# Shaping a minibinder against a DUF488 protein from Selenomonas montiformis

The target was a DUF488 domain-containing protein from Selenomonas montiformis, possibly just one domain of it: MQHIFLLSAYEITAAAFFQKLKQERTDLVLDIRLNNTSQLCGFTKEKDLSFFVSQLTGAAYIHDLDFAPTKQLLDGYIKEHLPWNEYATAYLKLLNQRHGERLWEERYKKYGSVCLLGTETKKRRSHNEVLLDVLQNGF

The starting design was a 74-residue helical minibinder: MEKMIRHMLSRAANEKQRRDVEAAVDALRAGGSDEEKAALPRELVDPGDPEERETYFLLMDLVQAYDAVEILES

Folding the sequences together gives this model.
């Protein structure tokens, strides 16, 4: 059985982020953010994060847009204030349309400990929570 | 540490950014409080100047990365 846990790119220091990865004995950081190249991502920009995950923890790093929300869905949640329940339902529908269960089985079942990197803040939930739930409880 | 510094230097877009990164590394090696280290980017470049804004973000990333490596490799 895979160990799957969540981290957010927000509201966390680099030190705390990598300490958590080591604490969980992480094999893969799976980045499912739609946007991870902005200057505002700080240390979690893809090029920097890919390097640091490998060098500081030994884990693999993969950015997989097949598990990210679409721009339209994310904008609805962030800019248009779509309620969480509607966002989560739409994201789950998107996962199923993309055959997310099969993709996960084919790509990531081989990893023992997986970090799902999302965008949770104190004010806002993230789609990685939805993916974790269906991975543990069934699609 | 030295691999992290080399990585951050490789992100410099020009000679001035490279020198600013090197200056920040020198200051970080010299030590200081957490507050002094956090202030280094604003001491070296002005984030309000559009020409220095990208360098400011690079230095902010450097300070975070340096702190992480010190904690994890100490």

The site on the target was largely helical. It took in one stretch comprising T13, A14, A15, F18, Q19 and K22, another comprising Q39, L40 and the loop residues F43 and K45, and a third comprising K47, D48, F51, F52, Q55 and L56.

All structures and binding outcomes described here came from computation, with no experimental measurement behind them. Each design was made from the best one so far, the incumbent, and compared with it. Substitutions were always in the binder, and target residues are labelled as such.

## 1. D61F

D61F replaced an acidic side chain on binder helix 4 with an aromatic ring. The starting design had no reliably modelled position on the target, so D61 had no assignable partners. Predicted binding was about the same, and the start remained the incumbent. The placement was still uncertain with F61, leaving no contacts to interpret.

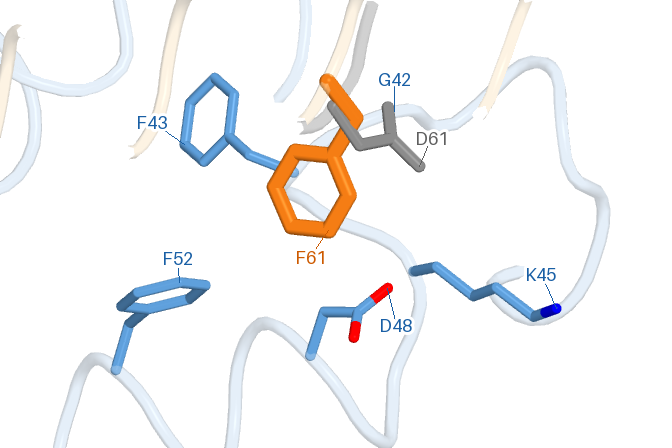
D61F is shown with the old side chain in gray, the new one in orange, and target G42, F43, K45, D48 and F52 in blue. Throughout, dashed lines are the polar contacts of just the one model drawn; the description keeps to bonds found in a majority of the models.

## 2. H7V/F57S

This design put valine in place of H7 on helix 1 and serine in place of F57 on helix 4, neither of which had defined contacts. It was predicted to bind more weakly and was set aside. Both substitutions traded a ring for something smaller, but without a dependable complex the loss could not be traced to either.

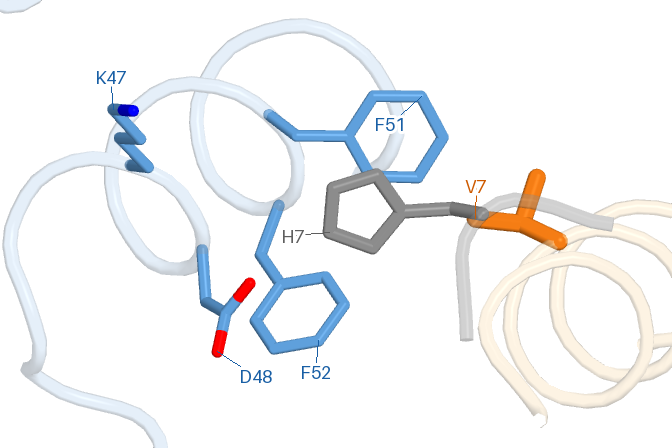
H7V is shown with target K47, D48, F51 and F52.

## 3. L72I/E73L

Near the end of helix 4, L72 became its beta-branched isomer and E73 gave up its charge for a leucine. What the old residues touched was unknown. The pair was predicted to diminish binding and was not kept. The binder still had no settled placement, so the structure offered no explanation.

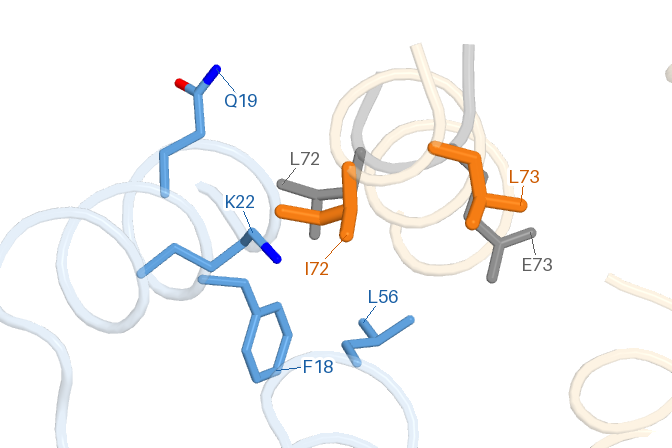
L72I/E73L is shown with target F18, Q19, K22 and L56.

## 4. I71Y/L72A

I71Y/L72A enlarged one hydrophobic side chain on helix 4 and trimmed its neighbour, again with no established partners for either. The prediction was for worse binding, and the starting design stayed in place. Neither Y71 nor A72 could be located against the target with any confidence.

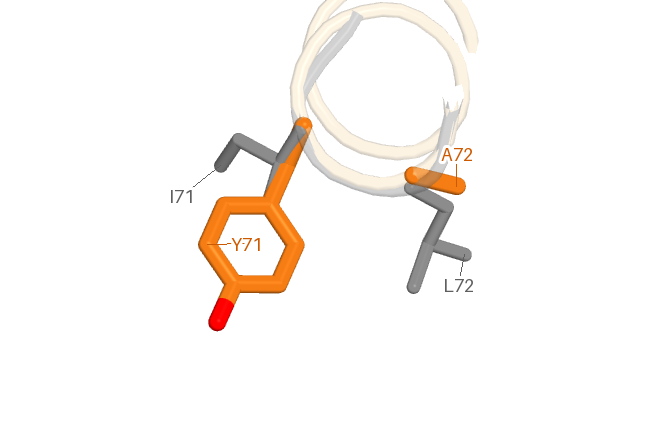
I71Y/L72A is shown with the old binder laid onto the new pose and no target residue near enough to draw.

## 5. H7Y/L62V

Here H7 on helix 1 became tyrosine and L62 on helix 4 became valine, both from residues whose contacts were undetermined. The design was predicted to bind better and became the incumbent, carrying both substitutions forward.

There was now an interface to read. Y7 hydrogen-bonded to target D48 and packed against target D48, F51 and F52, while V62 made no consistent contact. Tyrosine suits a patch where a carboxylate lies beside aromatic rings, since it offers a hydroxyl to the former and a broad, flat face to the latter. That made Y7 the likelier contributor, although it was not tested alone and V62 could have acted indirectly.

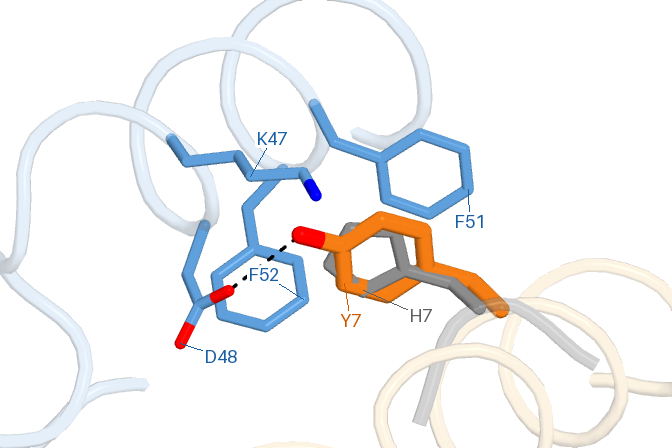
H7Y is shown with target K47, D48, F51 and F52.

## 6. D61F/I71L

D61F was combined with I71L, further along helix 4. In the incumbent, D61 lay against target G42 and formed a salt bridge with target K45, but also sat near the like charge of target D48. I71 rested on target A15 and Q19. The pair was predicted to boost binding, and this design took over as the incumbent.

F61 packed against target F43, D48 and F52, and L71 retained target Q19. Helix 1 adjusted too: K3 gained a hydrogen bond to target Q55, M4 picked up target F51 and Q55, and M8 lost its packing against target F52. Relieving charge repulsion and filling an aromatic patch plausibly outweighed the lost salt bridge, though the share due to I71L was unknown. D61F had made no difference in design 1, so any benefit may have depended on the other substitutions, perhaps on Y7 first positioning the binder.

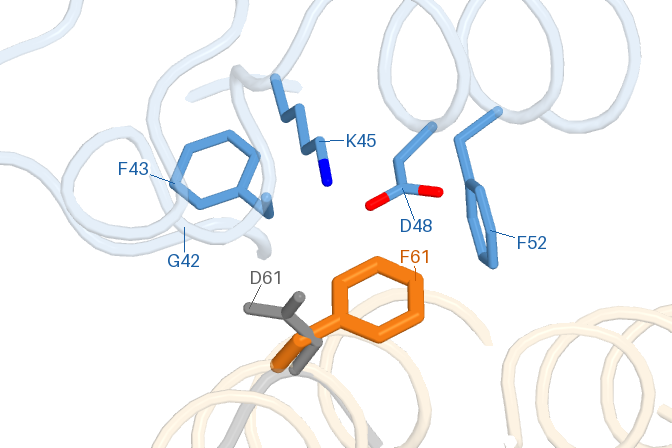
D61F is shown with target G42, F43, K45, D48 and F52.

## 7. D67A

D67A removed a carboxylate from helix 4, at a residue that only grazed target A15. Predicted binding was essentially unchanged, and the incumbent kept D67. Alanine grazed the same target residue, suggesting a peripheral position where the charge mattered little.

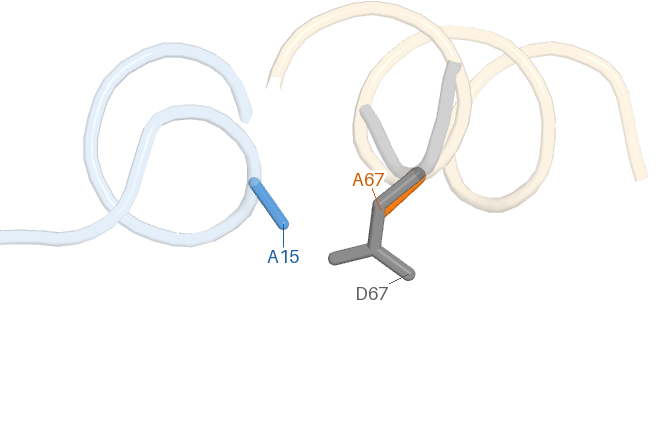
D67A is shown with target A15.

## 8. M4F

On helix 1, M4 lay against target F51, F52, Q55 and L56, and this design exchanged it for phenylalanine. It was predicted to bind far more tightly and became the incumbent.

F4 had the same partners as the methionine, so the identity of the contacts did not explain the gain. The likely difference was in fit: a rigid ring can present a broad surface to neighbouring aromatics, and it gives up less conformational freedom on binding than a flexible methionine. Because the substitution was made alone, the improvement could be assigned to it.

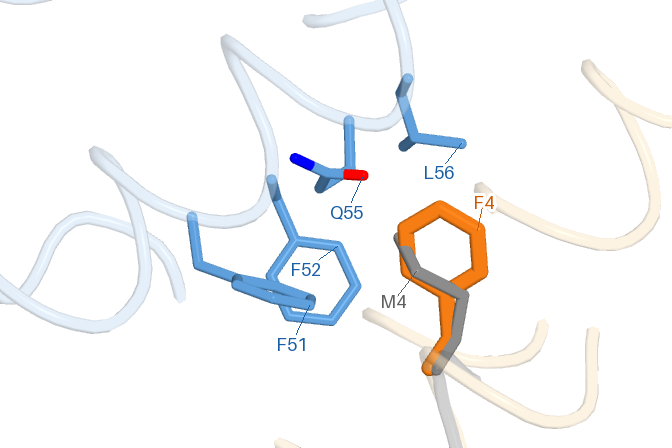
M4F is shown with target F51, F52, Q55 and L56.

## 9. F4M/Y7H

F4M/Y7H returned two helix 1 positions to their starting residues. F4 had covered target F51, F52, Q55 and L56, while Y7 had contacted target D48, F51 and F52. Binding was predicted to be much weaker, and the incumbent stood.

M4 now packed only against target F52. H7 kept the hydrogen bond to target D48 and the aromatic contacts, but no longer packed against that aspartate. Elsewhere L71 gained packing with target Q19, while K3, Q64 and V69 lost contacts with target Q55, T13 and F52, respectively. Methionine had reached more of the patch when Y7 was present, hinting that these positions, a helical turn apart, supported each other.

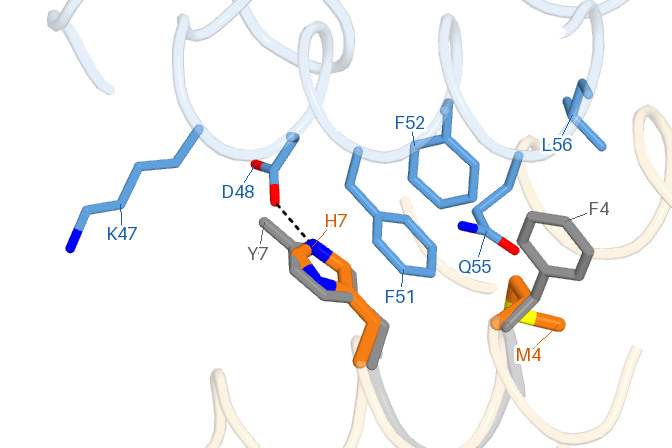
F4M/Y7H is shown with target K47, D48, F51, F52, Q55 and L56.

## 10. F4T/E54L

Threonine replaced F4 on the patch formed by target F51, F52, Q55 and L56, and leucine replaced E54, which just brushed target Q39. This design was predicted to bind far worse and was dropped.

T4 reached only target F52, and L54 remained as marginal as the glutamate. K3 lost its hydrogen bond to target Q55, and F57 and Q64 lost their packing with target Q39 and T13. A short, polar threonine probably could not cover the area the ring had, though an effect of E54L could not be excluded.

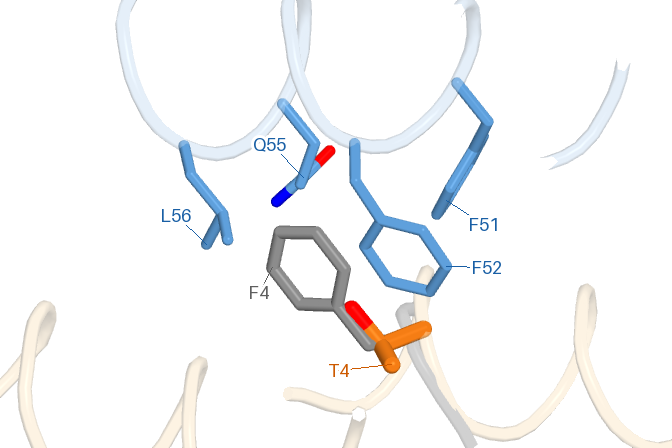
F4T is shown with target F51, F52, Q55 and L56.

## 11. F57N/Q64V

Both substitutions in F57N/Q64V fell on helix 4. F57 had packed against target Q39 and L40, while Q64 had rested on target T13 and hydrogen-bonded to the backbone of target A14. Together they were predicted to diminish binding, and neither was retained.

N57 scarcely reached target Q39, and V64 made only glancing contact with target A14 and F43. Asparagine lacks a broad nonpolar face, and a valine side chain cannot hydrogen-bond, so either change could have been responsible.

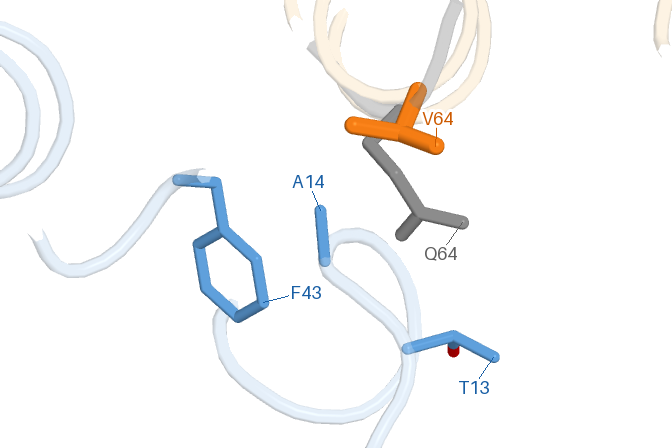
Q64V is shown with target T13, A14 and F43.

## 12. K3M/F4V

K3M/F4V altered adjacent residues on helix 1. K3 had both packed against and hydrogen-bonded to target Q55, and F4 had spanned target F51, F52, Q55 and L56. Much weaker binding was predicted, leaving the incumbent unchanged.

M3 merely skimmed target F51 and Q55, and V4 held only target F52. On helix 4, Q64 shifted its packing from target T13 to A14, L71 gained target A15 and Q19, and V69 lost target F52. Valine resembles threonine in shape and kept the same reduced contact, suggesting that hydrophobicity alone was insufficient at position 4. The missing lysine hydrogen bond may have added to the cost.

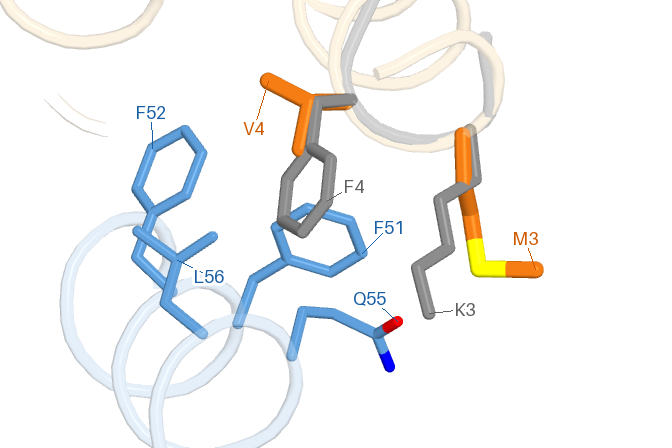
K3M/F4V is shown with target F51, F52, Q55 and L56.

## 13. M8F/F57Y

M8, in faint contact with target F52, became phenylalanine, and F57, lying on target Q39 and L40, became tyrosine. The design was predicted to bind worse and was not carried forward.

F8 did pack against target F52, whereas Y57 kept target L40 but lost Q39. The added hydroxyl may have displaced the ring at position 57, or the new ring at position 8 may have crowded an already well-covered target residue. The contacts did not distinguish these possibilities.

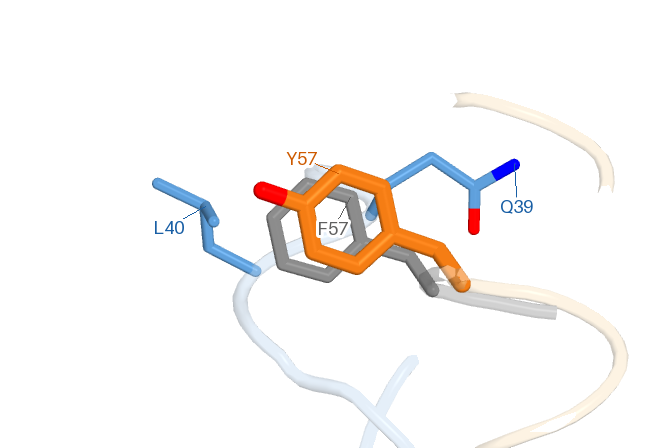
F57Y is shown with target Q39 and L40.

## 14. F61Y/A68N

F61Y/A68N added polar groups at two places on helix 4. F61 had sat against target F43, D48 and F52, and A68 against target A14 and A15. The pair was predicted to diminish binding sharply and was discarded.

The binder could no longer be placed reliably, so no new contacts could be assigned. A hydroxyl at position 61 might have been buried without a suitable partner, or asparagine might have been too bulky where alanine had approached the target closely. Both explanations remained conjecture.

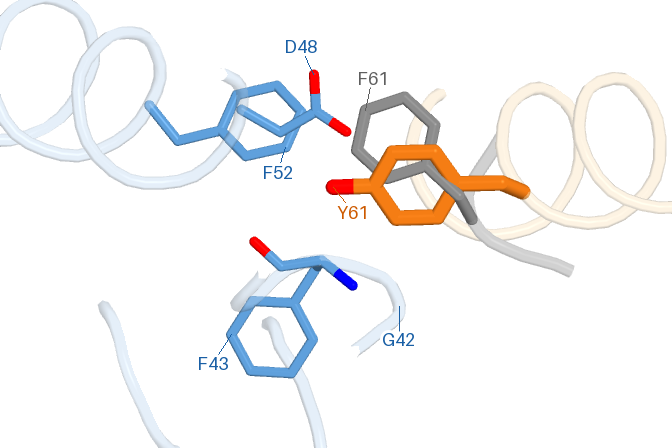
F61Y is shown with target G42, F43, D48 and F52.

## 15. F4R/F57V

Arginine took the place of F4, which had contacted target F51, F52, Q55 and L56, and valine took that of F57, which had contacted target Q39 and L40. This design was predicted to bind far more weakly, so both phenylalanines stayed.

R4 packed against target F52 and Q55 and hydrogen-bonded to the latter's backbone, but gave up target F51 and L56. V57 retained only target Q39. K3 also lost its hydrogen bond to target Q55, and Q64 its packing with target T13. The new polar contact apparently could not make up for these losses.

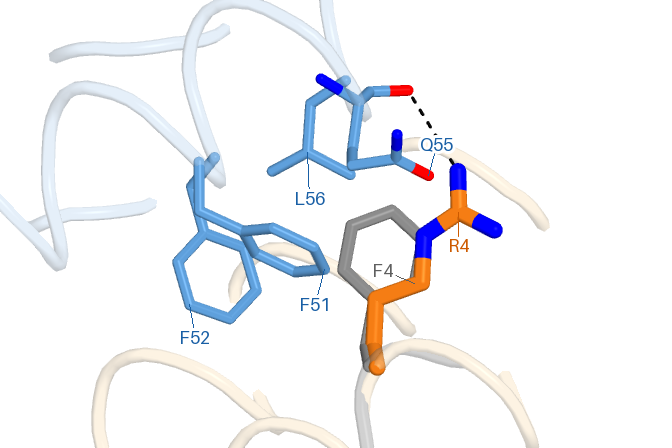
F4R is shown with target F51, F52, Q55 and L56.

## 16. E54R/Q64A

E54R reversed a charge at the fringe of target Q39, and Q64A cut back the side chain that met target T13 and the backbone of target A14. The prediction was for much worse binding, and the incumbent held.

R54 still hardly touched target Q39. A64 only brushed target A14, with both the packing and the hydrogen bond gone. That pointed to the glutamine as the more probable source of the loss, although the charge reversal was not separated from it.

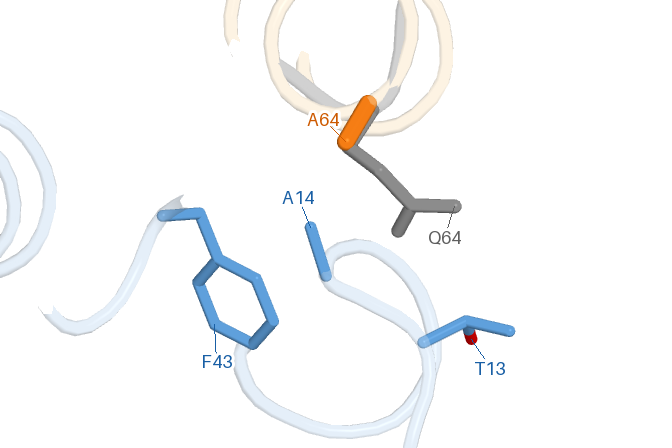
Q64A is shown with target T13, A14 and F43.

## 17. Q64M

Q64M exchanged the glutamine, packed against target T13 and hydrogen-bonded to the backbone of target A14, for a nonpolar residue of similar length. On its own, it was predicted to diminish binding greatly, and Q64 was retained.

M64 packed against target T13, A14 and F43, but made no hydrogen bond. Broader packing thus failed to replace the amide, probably because this spot needed a polar partner for the target backbone. The valine and alanine designs, which also lacked that bond, fitted the same reading.

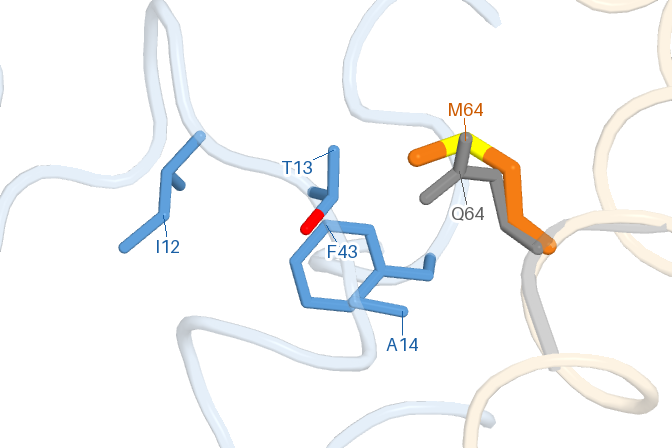
Q64M is shown with target I12, T13, A14 and F43.

## 18. F57V/F61I

F57V/F61I swapped two rings on helix 4 for beta-branched aliphatic side chains. F57 had covered target Q39 and L40, and F61 target F43, D48 and F52. The design was predicted to bind more weakly and was set aside.

V57 reached only target Q39, while I61 kept the old partners and added target G42. Q64 gained packing and a backbone hydrogen bond with target F43, and L71 gained target Q19. On helix 1, however, K3 lost its bond to target Q55, and F4 lost target F51 and Q55. The smaller side chains may have let helix 4 settle differently at the expense of helix 1.

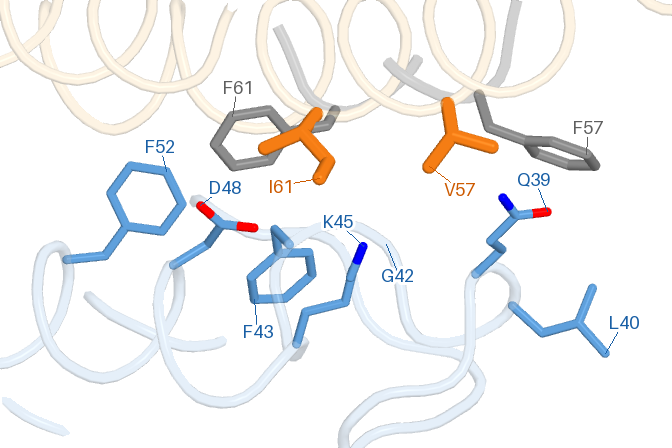
F57V/F61I is shown with target Q39, L40, G42, F43, K45, D48 and F52.

## 19. K3M/L71M

Methionine replaced both K3, which lay against and hydrogen-bonded to target Q55, and L71, which only skimmed target A15 and Q19 in the incumbent. Worse binding was predicted, and neither substitution was kept.

M3 packed against target F51 and Q55, and M71 against target A15 and Q19. Packing was therefore more extensive, but the lysine's hydrogen bond was gone. Its loss was a plausible cause, though the paired substitutions left that unproven.

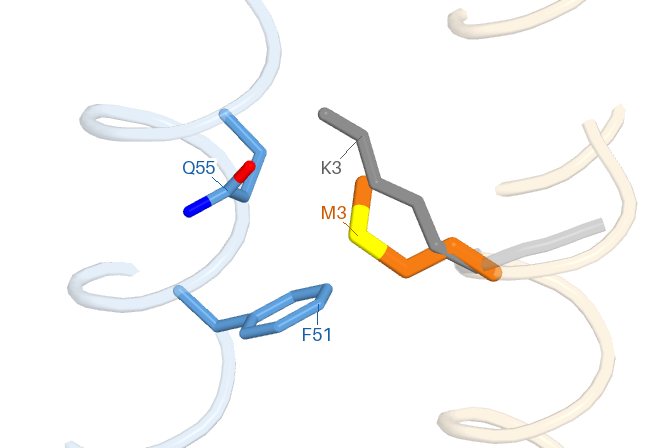
K3M is shown with target F51 and Q55.

## The resulting binder

Design 8 was the best overall. It carried M4F/H7Y/D61F/L62V/I71L, had a confidently modelled interface, and was predicted to bind far more tightly than the start.

Its sequence was: MEKFIRYMLSRAANEKQRRDVEAAVDALRAGGSDEEKAALPRELVDPGDPEERETYFLLMFVVQAYDAVELLES

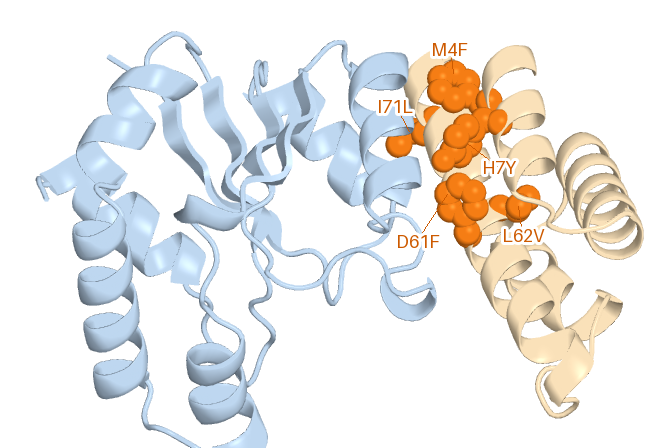
The whole complex is shown with the target in pale blue, the binder in pale orange, and the side chains that differ from the start as orange spheres.

## What this target wants from a binder

The predictions favored aromatic side chains from helices 1 and 4 gathered around target F52. The clearest case was phenylalanine at binder position 4, spanning target F51, F52, Q55 and L56. Tyrosine at position 7 combined ring packing with a hydrogen bond to target D48, phenylalanine at 61 lay against target F43, D48 and F52, and phenylalanine at 57 covered target Q39 and L40. Support for those three came from paired substitutions and was less direct.

Around that core, the predictions favored specific polar contacts, above all glutamine at position 64 for the backbone of target A14 and, more tentatively, lysine at 3 for target Q55. Binder R11, never varied, formed a salt bridge with target D48 while lying near the like charge of target K45. Small or aliphatic residues completed the helix 4 face: A65 against target F52, A68 against target A14 and A15, V69 against target F52 and L56, and L72 against target F18, K22 and L56.

The predictions disfavored designs with a small, flexible or charged residue at position 4, without the amide at 64, with F57 replaced, or with polar bulk added at 61 and 68 together. Removing the peripheral charge at 67 brought no predicted gain, and extra packing was not favored when it came at the cost of the aromatic core or its flanking hydrogen bonds.